# A minibinder on the sheet edge of a RidA family protein

The surface covered by this binder ran along the edge of a β-sheet, taking in a neighboring helix on one side and the sheet's exposed face and loops on the other. It belonged to a RidA family protein from a Pseudomonadota bacterium. All structures and outcomes described here were computed, not measured.

Target sequence: MGSHDRGTIEEQTRVCIELIRETLKDAGCTLNDVVKSMVWLKNRDDFPGFNSVYGEYFSEGPPARSALVCDFLIDIKVEIECTAYKPEN

Starting minibinder, 83 residues: GDADLDRYFTLVRAYPGGPAVVLSPAEAAAELRILRDVLRAVAAARGFDLRNVSPEQREEIRRDMREVLAAMPPEARFPPPPR

In the starting model, the binder's strand paired with the target's backbone at C82, A84 and K86. The binder's second and third helices lay over the target's V35, K36, T83 and Y85, with salt bridges to D33 and K36. Each step applied one or more swaps to the baseline, the best design up to that point.

## 1. Positions 9 and 66

Swapping F to R at position 9 and R to H at position 66 ranked far worse. In the baseline, the strand residue F9 rested on the target's Y85, while R66, in the third helix, lay against the target's G61, P62 and P63. The variant could not be placed with confidence. Losing an aromatic contact or shortening the reach to that loop could each have been responsible.

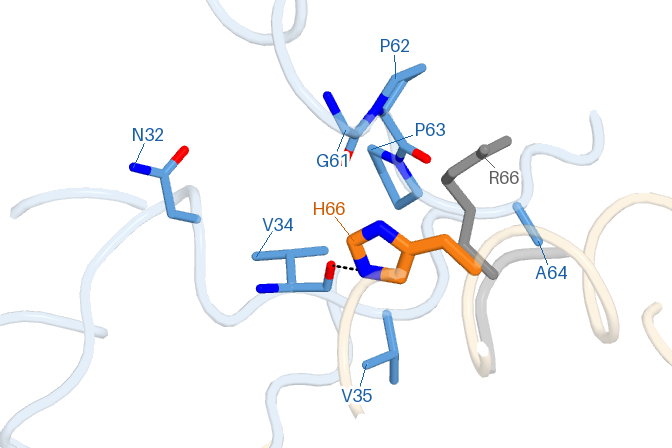
R to H at position 66, with the old side chain gray, the new one orange and target residues, including G61, P62 and P63, blue. Each close-up shows one of several predicted models, with close polar atoms joined by dashes; a bond that most other predictions lack is treated as absent in the text.

## 2. Position 20

A to L at position 20 came out far ahead in the prediction and became the baseline. Alanine in this loop had only grazed the target's T23 and A27, whereas leucine settled against L19 and T23 of the same helix.

The pose also shifted. The binder's Y8 took over from T10 as backbone partner of the target's K86, a slip of two residues along the strand, and now lay against the target's Y85 and P87. The gain may have owed as much to this new register as to the added hydrophobic contact.

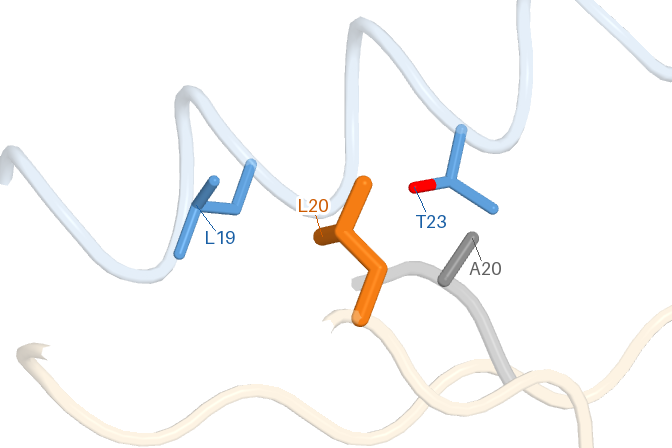
A to L at position 20 beside the target's L19 and T23, with the old binder laid onto the new pose.

## 3. Positions 9 and 66

With F to Y at position 9 and R to Y at position 66, the design ranked far worse. F9 had been touching the target's T83 and Y85, and R66 had been hydrogen bonding to the target's backbone at N32 and V34. No reliable pose emerged. Tyrosine cannot reproduce arginine's fan of hydrogen-bond donors, but the hydroxyl added at position 9 was also a possible cause.

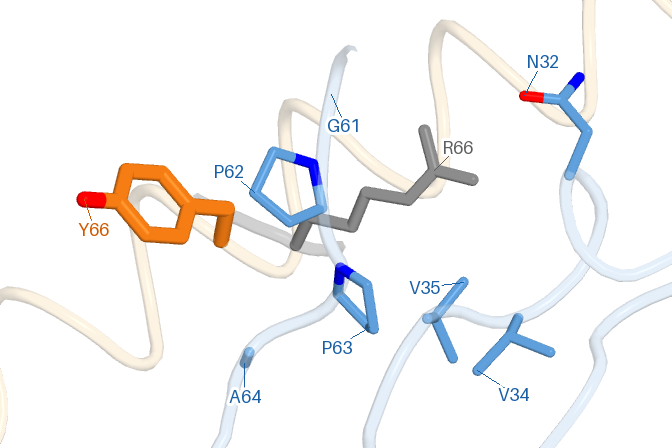
R to Y at position 66, overlaid on the earlier pose near the target's N32, V34, V35 and P63.

## 4. Position 11

L to I at position 11 was predicted to be helpful and was carried forward. Leucine had contacted the target's T83, and isoleucine kept that contact while extending to E81. Side chains branched at the β-carbon favor strand geometry, so the swap may have steadied the paired strand as well as fitting the sheet more closely.

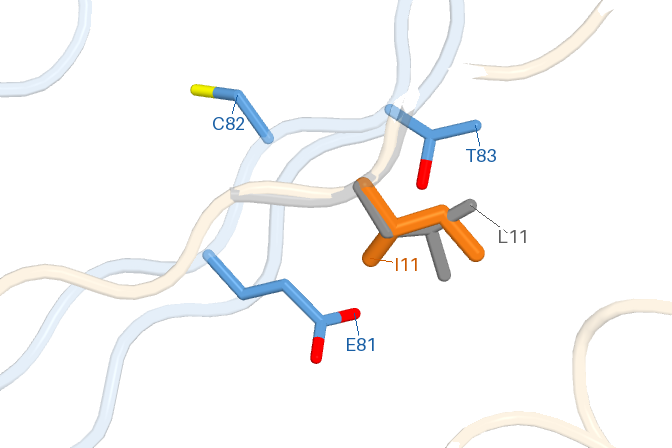
L to I at position 11 against the target's E81, C82 and T83.

## 5. Positions 9, 53 and 83

F to S at position 9, V to Y at position 53 and R to N at position 83 together fell far behind in the prediction. The model no longer settled on a trustworthy pose. Serine was too small to replace the F9 ring on the target's T83 and Y85, and tyrosine may have crowded the spot where the loop residue V53 met the target's P87. The binder's terminal R83 had made only glancing contact. The individual effects could not be separated.

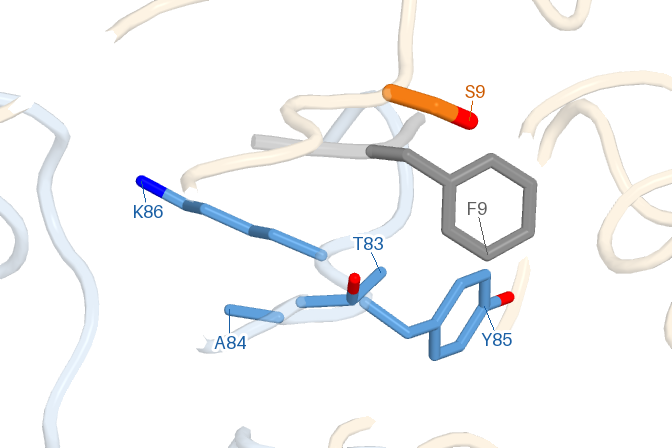
F to S at position 9, overlaid on the earlier pose beside the target's T83 and Y85.

## 6. Position 58

On its own, R to Q at position 58 ranked far worse. The arginine, in the third helix, had stretched across the target's Y85 and P87, and with the shorter, neutral glutamine the binder's placement became uncertain. This particular baseline seemed to depend on something arginine supplied, although the contacts did not reveal what.

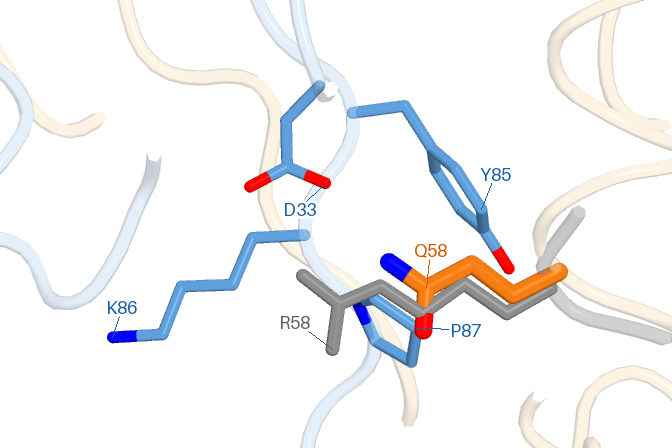
R to Q at position 58 near the target's D33, Y85 and P87.

## 7. Positions 58 and 69

The pairing of R to E at position 58 with L to K at position 69 was predicted to be very harmful. The binder took up a different pose, in which E58 had no lasting contact with the target. L69, also in the third helix, had covered the target's V35 and K36, whereas lysine lay against D33. Placing a charge on a hydrophobic patch beside another lysine was plausibly costly, as was losing the contacts at position 58.

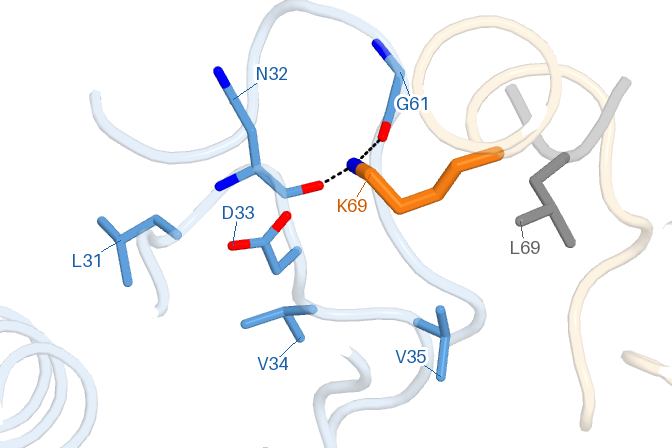
L to K at position 69 near the target's D33 and V35, with the old binder laid onto the new pose.

## 8. Position 15

Y to E at position 15 ranked about the same, so the baseline stood. In the loop after the strand, tyrosine had leaned on the target's I74, I76 and E79. Glutamate gave up that packing and sat near the like-charged E79, but the binder's R13 gained a salt bridge to that same residue. The effects may have canceled.

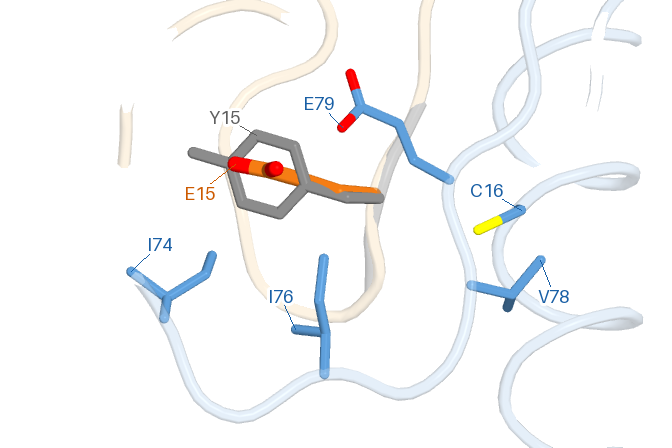
Y to E at position 15 near the target's I74, I76 and E79.

## 9. Positions 15, 35 and 58

Y to A at position 15, L to M at position 35 and R to Q at position 58 jointly came out ahead in the prediction, and all were kept. Alanine retained only the contact with the target's E79. Methionine, in the second helix, reached the target's K36 as well as T83, while glutamine held on to P87 but left Y85. The binder's E31 and R62 gained hydrogen bonds to the target's T83 and Y85 backbone, respectively.

The glutamine that had been so costly in step 6 was thus tolerated in this company. Flexible methionine may have let the helices settle differently, but no single swap could be credited.

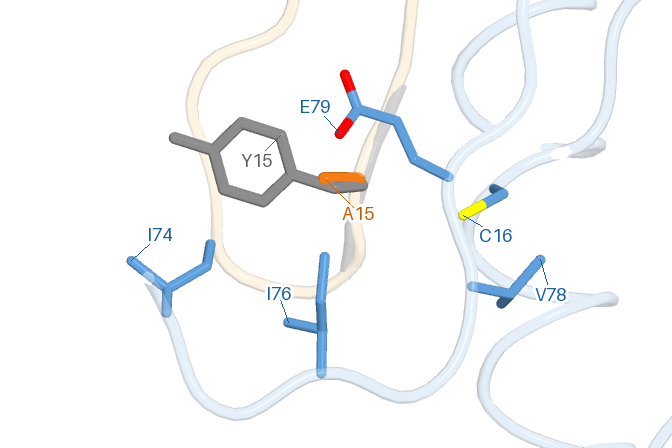
Y to A at position 15 beside the target's I74, I76 and E79.

## 10. Position 11

Reverting I to L at position 11 left the design far behind in the prediction. Isoleucine had spanned the target's E81 and T83, and with leucine no dependable pose was found. As in step 4, β-branching appeared to suit this strand, though earlier baselines had managed with leucine.

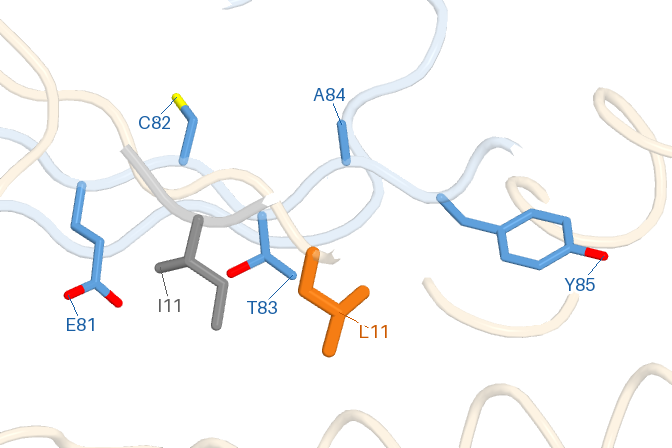
I to L at position 11, overlaid on the earlier pose by the target's E81 and T83.

## 11. Position 15

A to E at position 15 was predicted to be harmless, but brought no gain and was not kept. Alanine had touched the target's E79, while glutamate touched I76 and brought its charge close to E79. The binder's R13 again formed a salt bridge with E79, this time leaving the target's W40, which suggested another even trade.

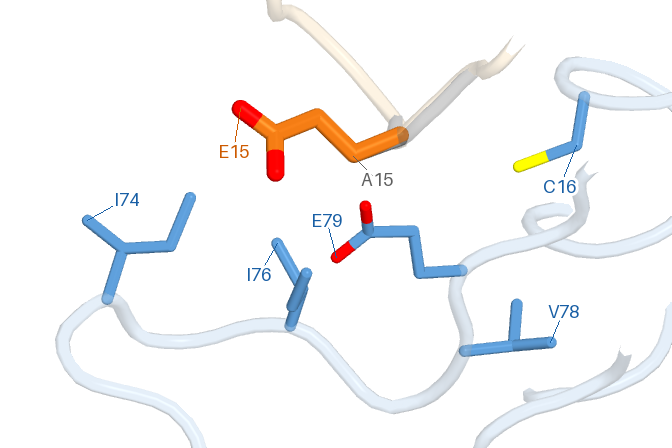
A to E at position 15 near the target's I76 and E79.

## 12. Position 82

The ranking hardly moved with P to K at position 82, and the baseline was retained. Neither residue made a persistent contact from the binder's tail, which probably left the new charge facing solvent.

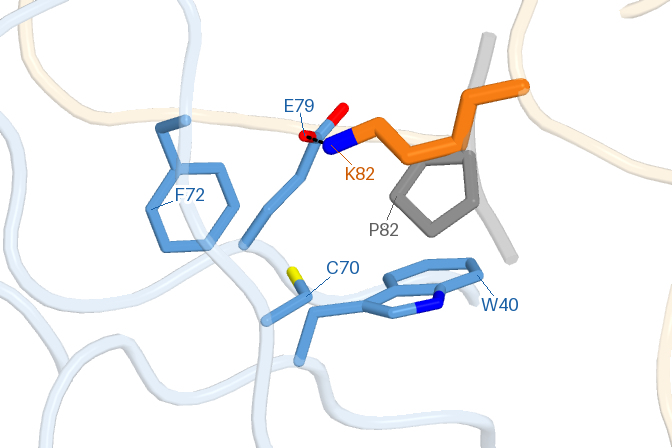
P to K at position 82, shown with the target's W40, C70, F72 and E79.

## 13. Positions 15 and 20

Combining A to E at position 15 with L to A at position 20 ranked better and gave the next baseline. Glutamate again lay near the target's E79, with the binder's R13 bridging to it. Alanine at position 20 kept the contact with the target's L19 but released T23, and the binder's P16 gained a contact with the target's R6.

Since the glutamate alone had been neutral, the smaller residue at position 20 seemed to make the difference, at least alongside E15. The strand kept the register it had adopted in step 2, so leucine was apparently no longer needed to hold it.

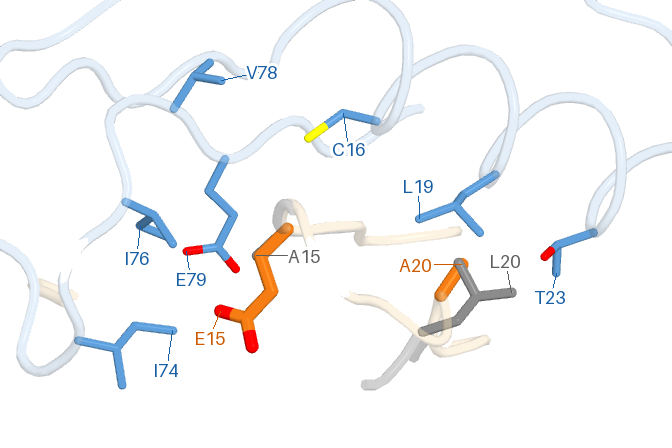
A to E at position 15 and L to A at position 20, with the target's L19, T23, I76 and E79.

## 14. Positions 12, 15 and 83

V to I at position 12, E to R at position 15 and R to G at position 83 were together predicted to be harmful. The strand slid back to its starting register. V12 had nestled against the target's I20, T23 and L24 and paired with C82, whereas I12 touched A27 and paired with A84. R15 formed a salt bridge with the target's E81, but glycine forfeited the one from the binder's R83 to the target's E79. Isoleucine may have been too large for valine's niche, though it was not tested alone.

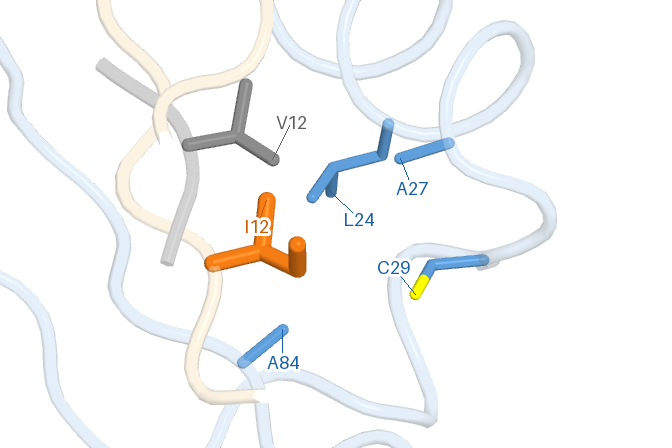
V to I at position 12 near the target's L24, A27 and A84, with the old binder laid onto the new pose.

## 15. Position 18

G to V at position 18 finished level with the baseline in the prediction and was dropped. Glycine had skimmed the target's L19, and valine merely brushed L19 and I74. This loop position probably sat too far out for a hydrophobic group to be usefully buried.

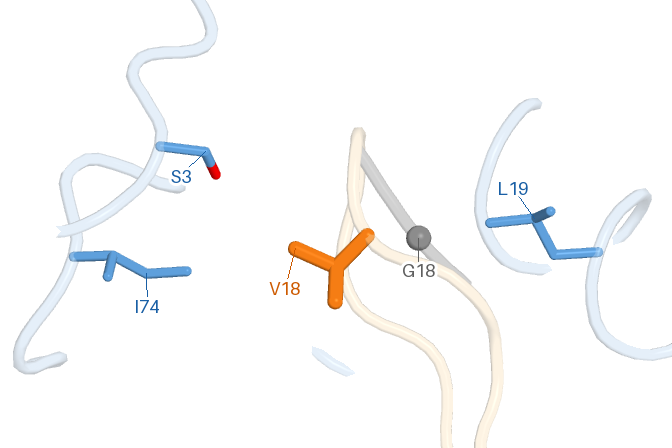
G to V at position 18 near the target's L19 and I74.

## 16. Positions 9, 20 and 58

A design with F to L at position 9, A to L at position 20 and Q to R at position 58 ranked far worse. L9 lost the ring's contact with the target's Y85 and scarcely reached T83 and A84. L20 regained the target's T23, and R58 formed a salt bridge with the target's D33 but approached the like-charged K86. Both L20 and R58 had served in earlier baselines, which cast suspicion on the loss of F9 without isolating it.

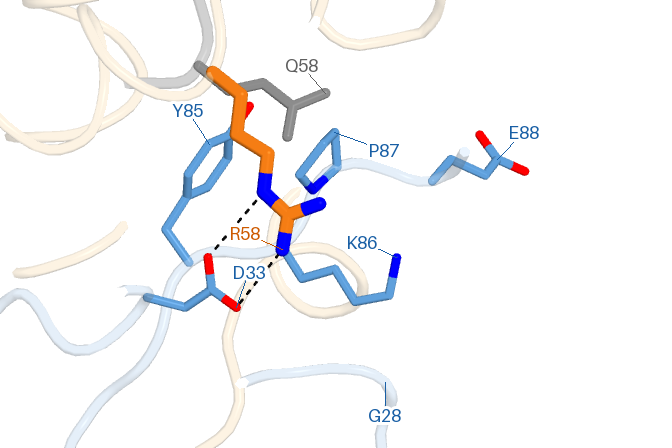
Q to R at position 58 among the target's D33, K86 and P87.

## 17. Position 22

V to I at position 22 was predicted to be harmless and no more, leaving the baseline unchanged. The longer side chain turned this loop's slight touch on the target's T23 into a proper contact, and the binder's R7 gained a salt bridge to the target's E88. Both were probably too peripheral to matter.

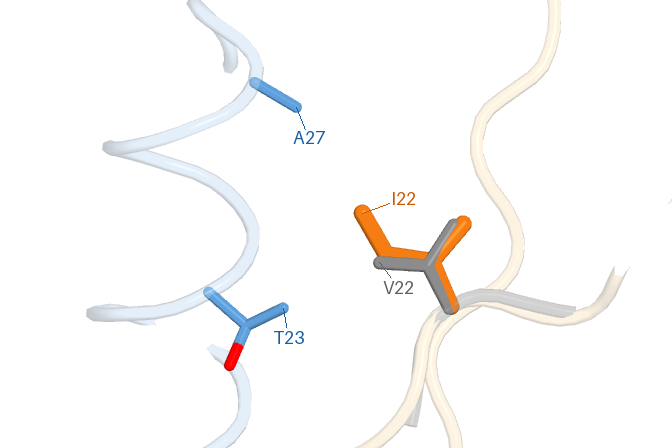
V to I at position 22 beside the target's T23 and A27.

## What the target wanted

The best design was that of step 13, which ranked far better than the start and had a confidently modelled interface. It differed from the start by I11, E15, M35 and Q58.

Final sequence: GDADLDRYFTIVRAEPGGPAVVLSPAEAAAELRIMRDVLRAVAAARGFDLRNVSPEQQEEIRRDMREVLAAMPPEARFPPPPR

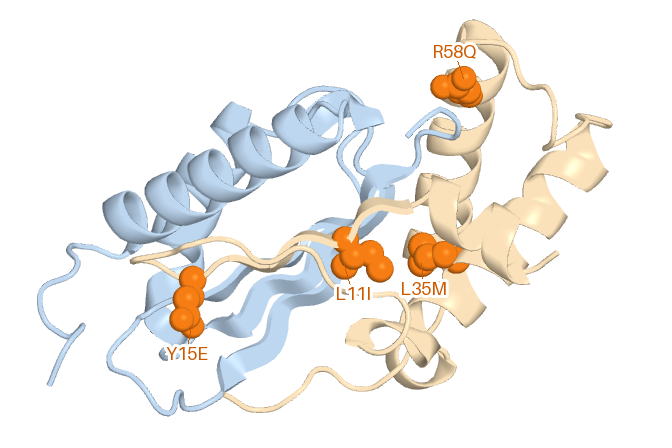
The final complex, with the target pale blue, the binder pale orange and side chains that differ from the start as orange spheres.

Above all, the predictions favored a strand in the shifted register, with the binder's Y8, T10, V12 and A14 paired to the target's K86, A84, C82 and I80. Along it, they favored β-branched isoleucine at position 11, compact hydrophobic residues at 12 and 14 against the target's helix, and arginine at 13 between the target's E79 and E81. Every design that replaced F9, the ring on the target's Y85, ranked far worse, though each carried other swaps.

In the binder's helices, the favored design placed hydrophobic M35 on the target's T83, L39 and I61 on Y85, and M65 and L69 on V35. The binder's E31 and R62 met opposite charges at the target's K36 and D33, and R66 donated hydrogen bonds to the target's backbone.

The predictions argued against leucine at position 11 and, less directly, against a charge at 69, a ring at 66 or extra bulk at 12. Preferences at positions 20 and 58 depended on the rest of the sequence. Position 15 tolerated varied side chains, and the swaps tried at 18, 22 and 82 offered no predicted gain.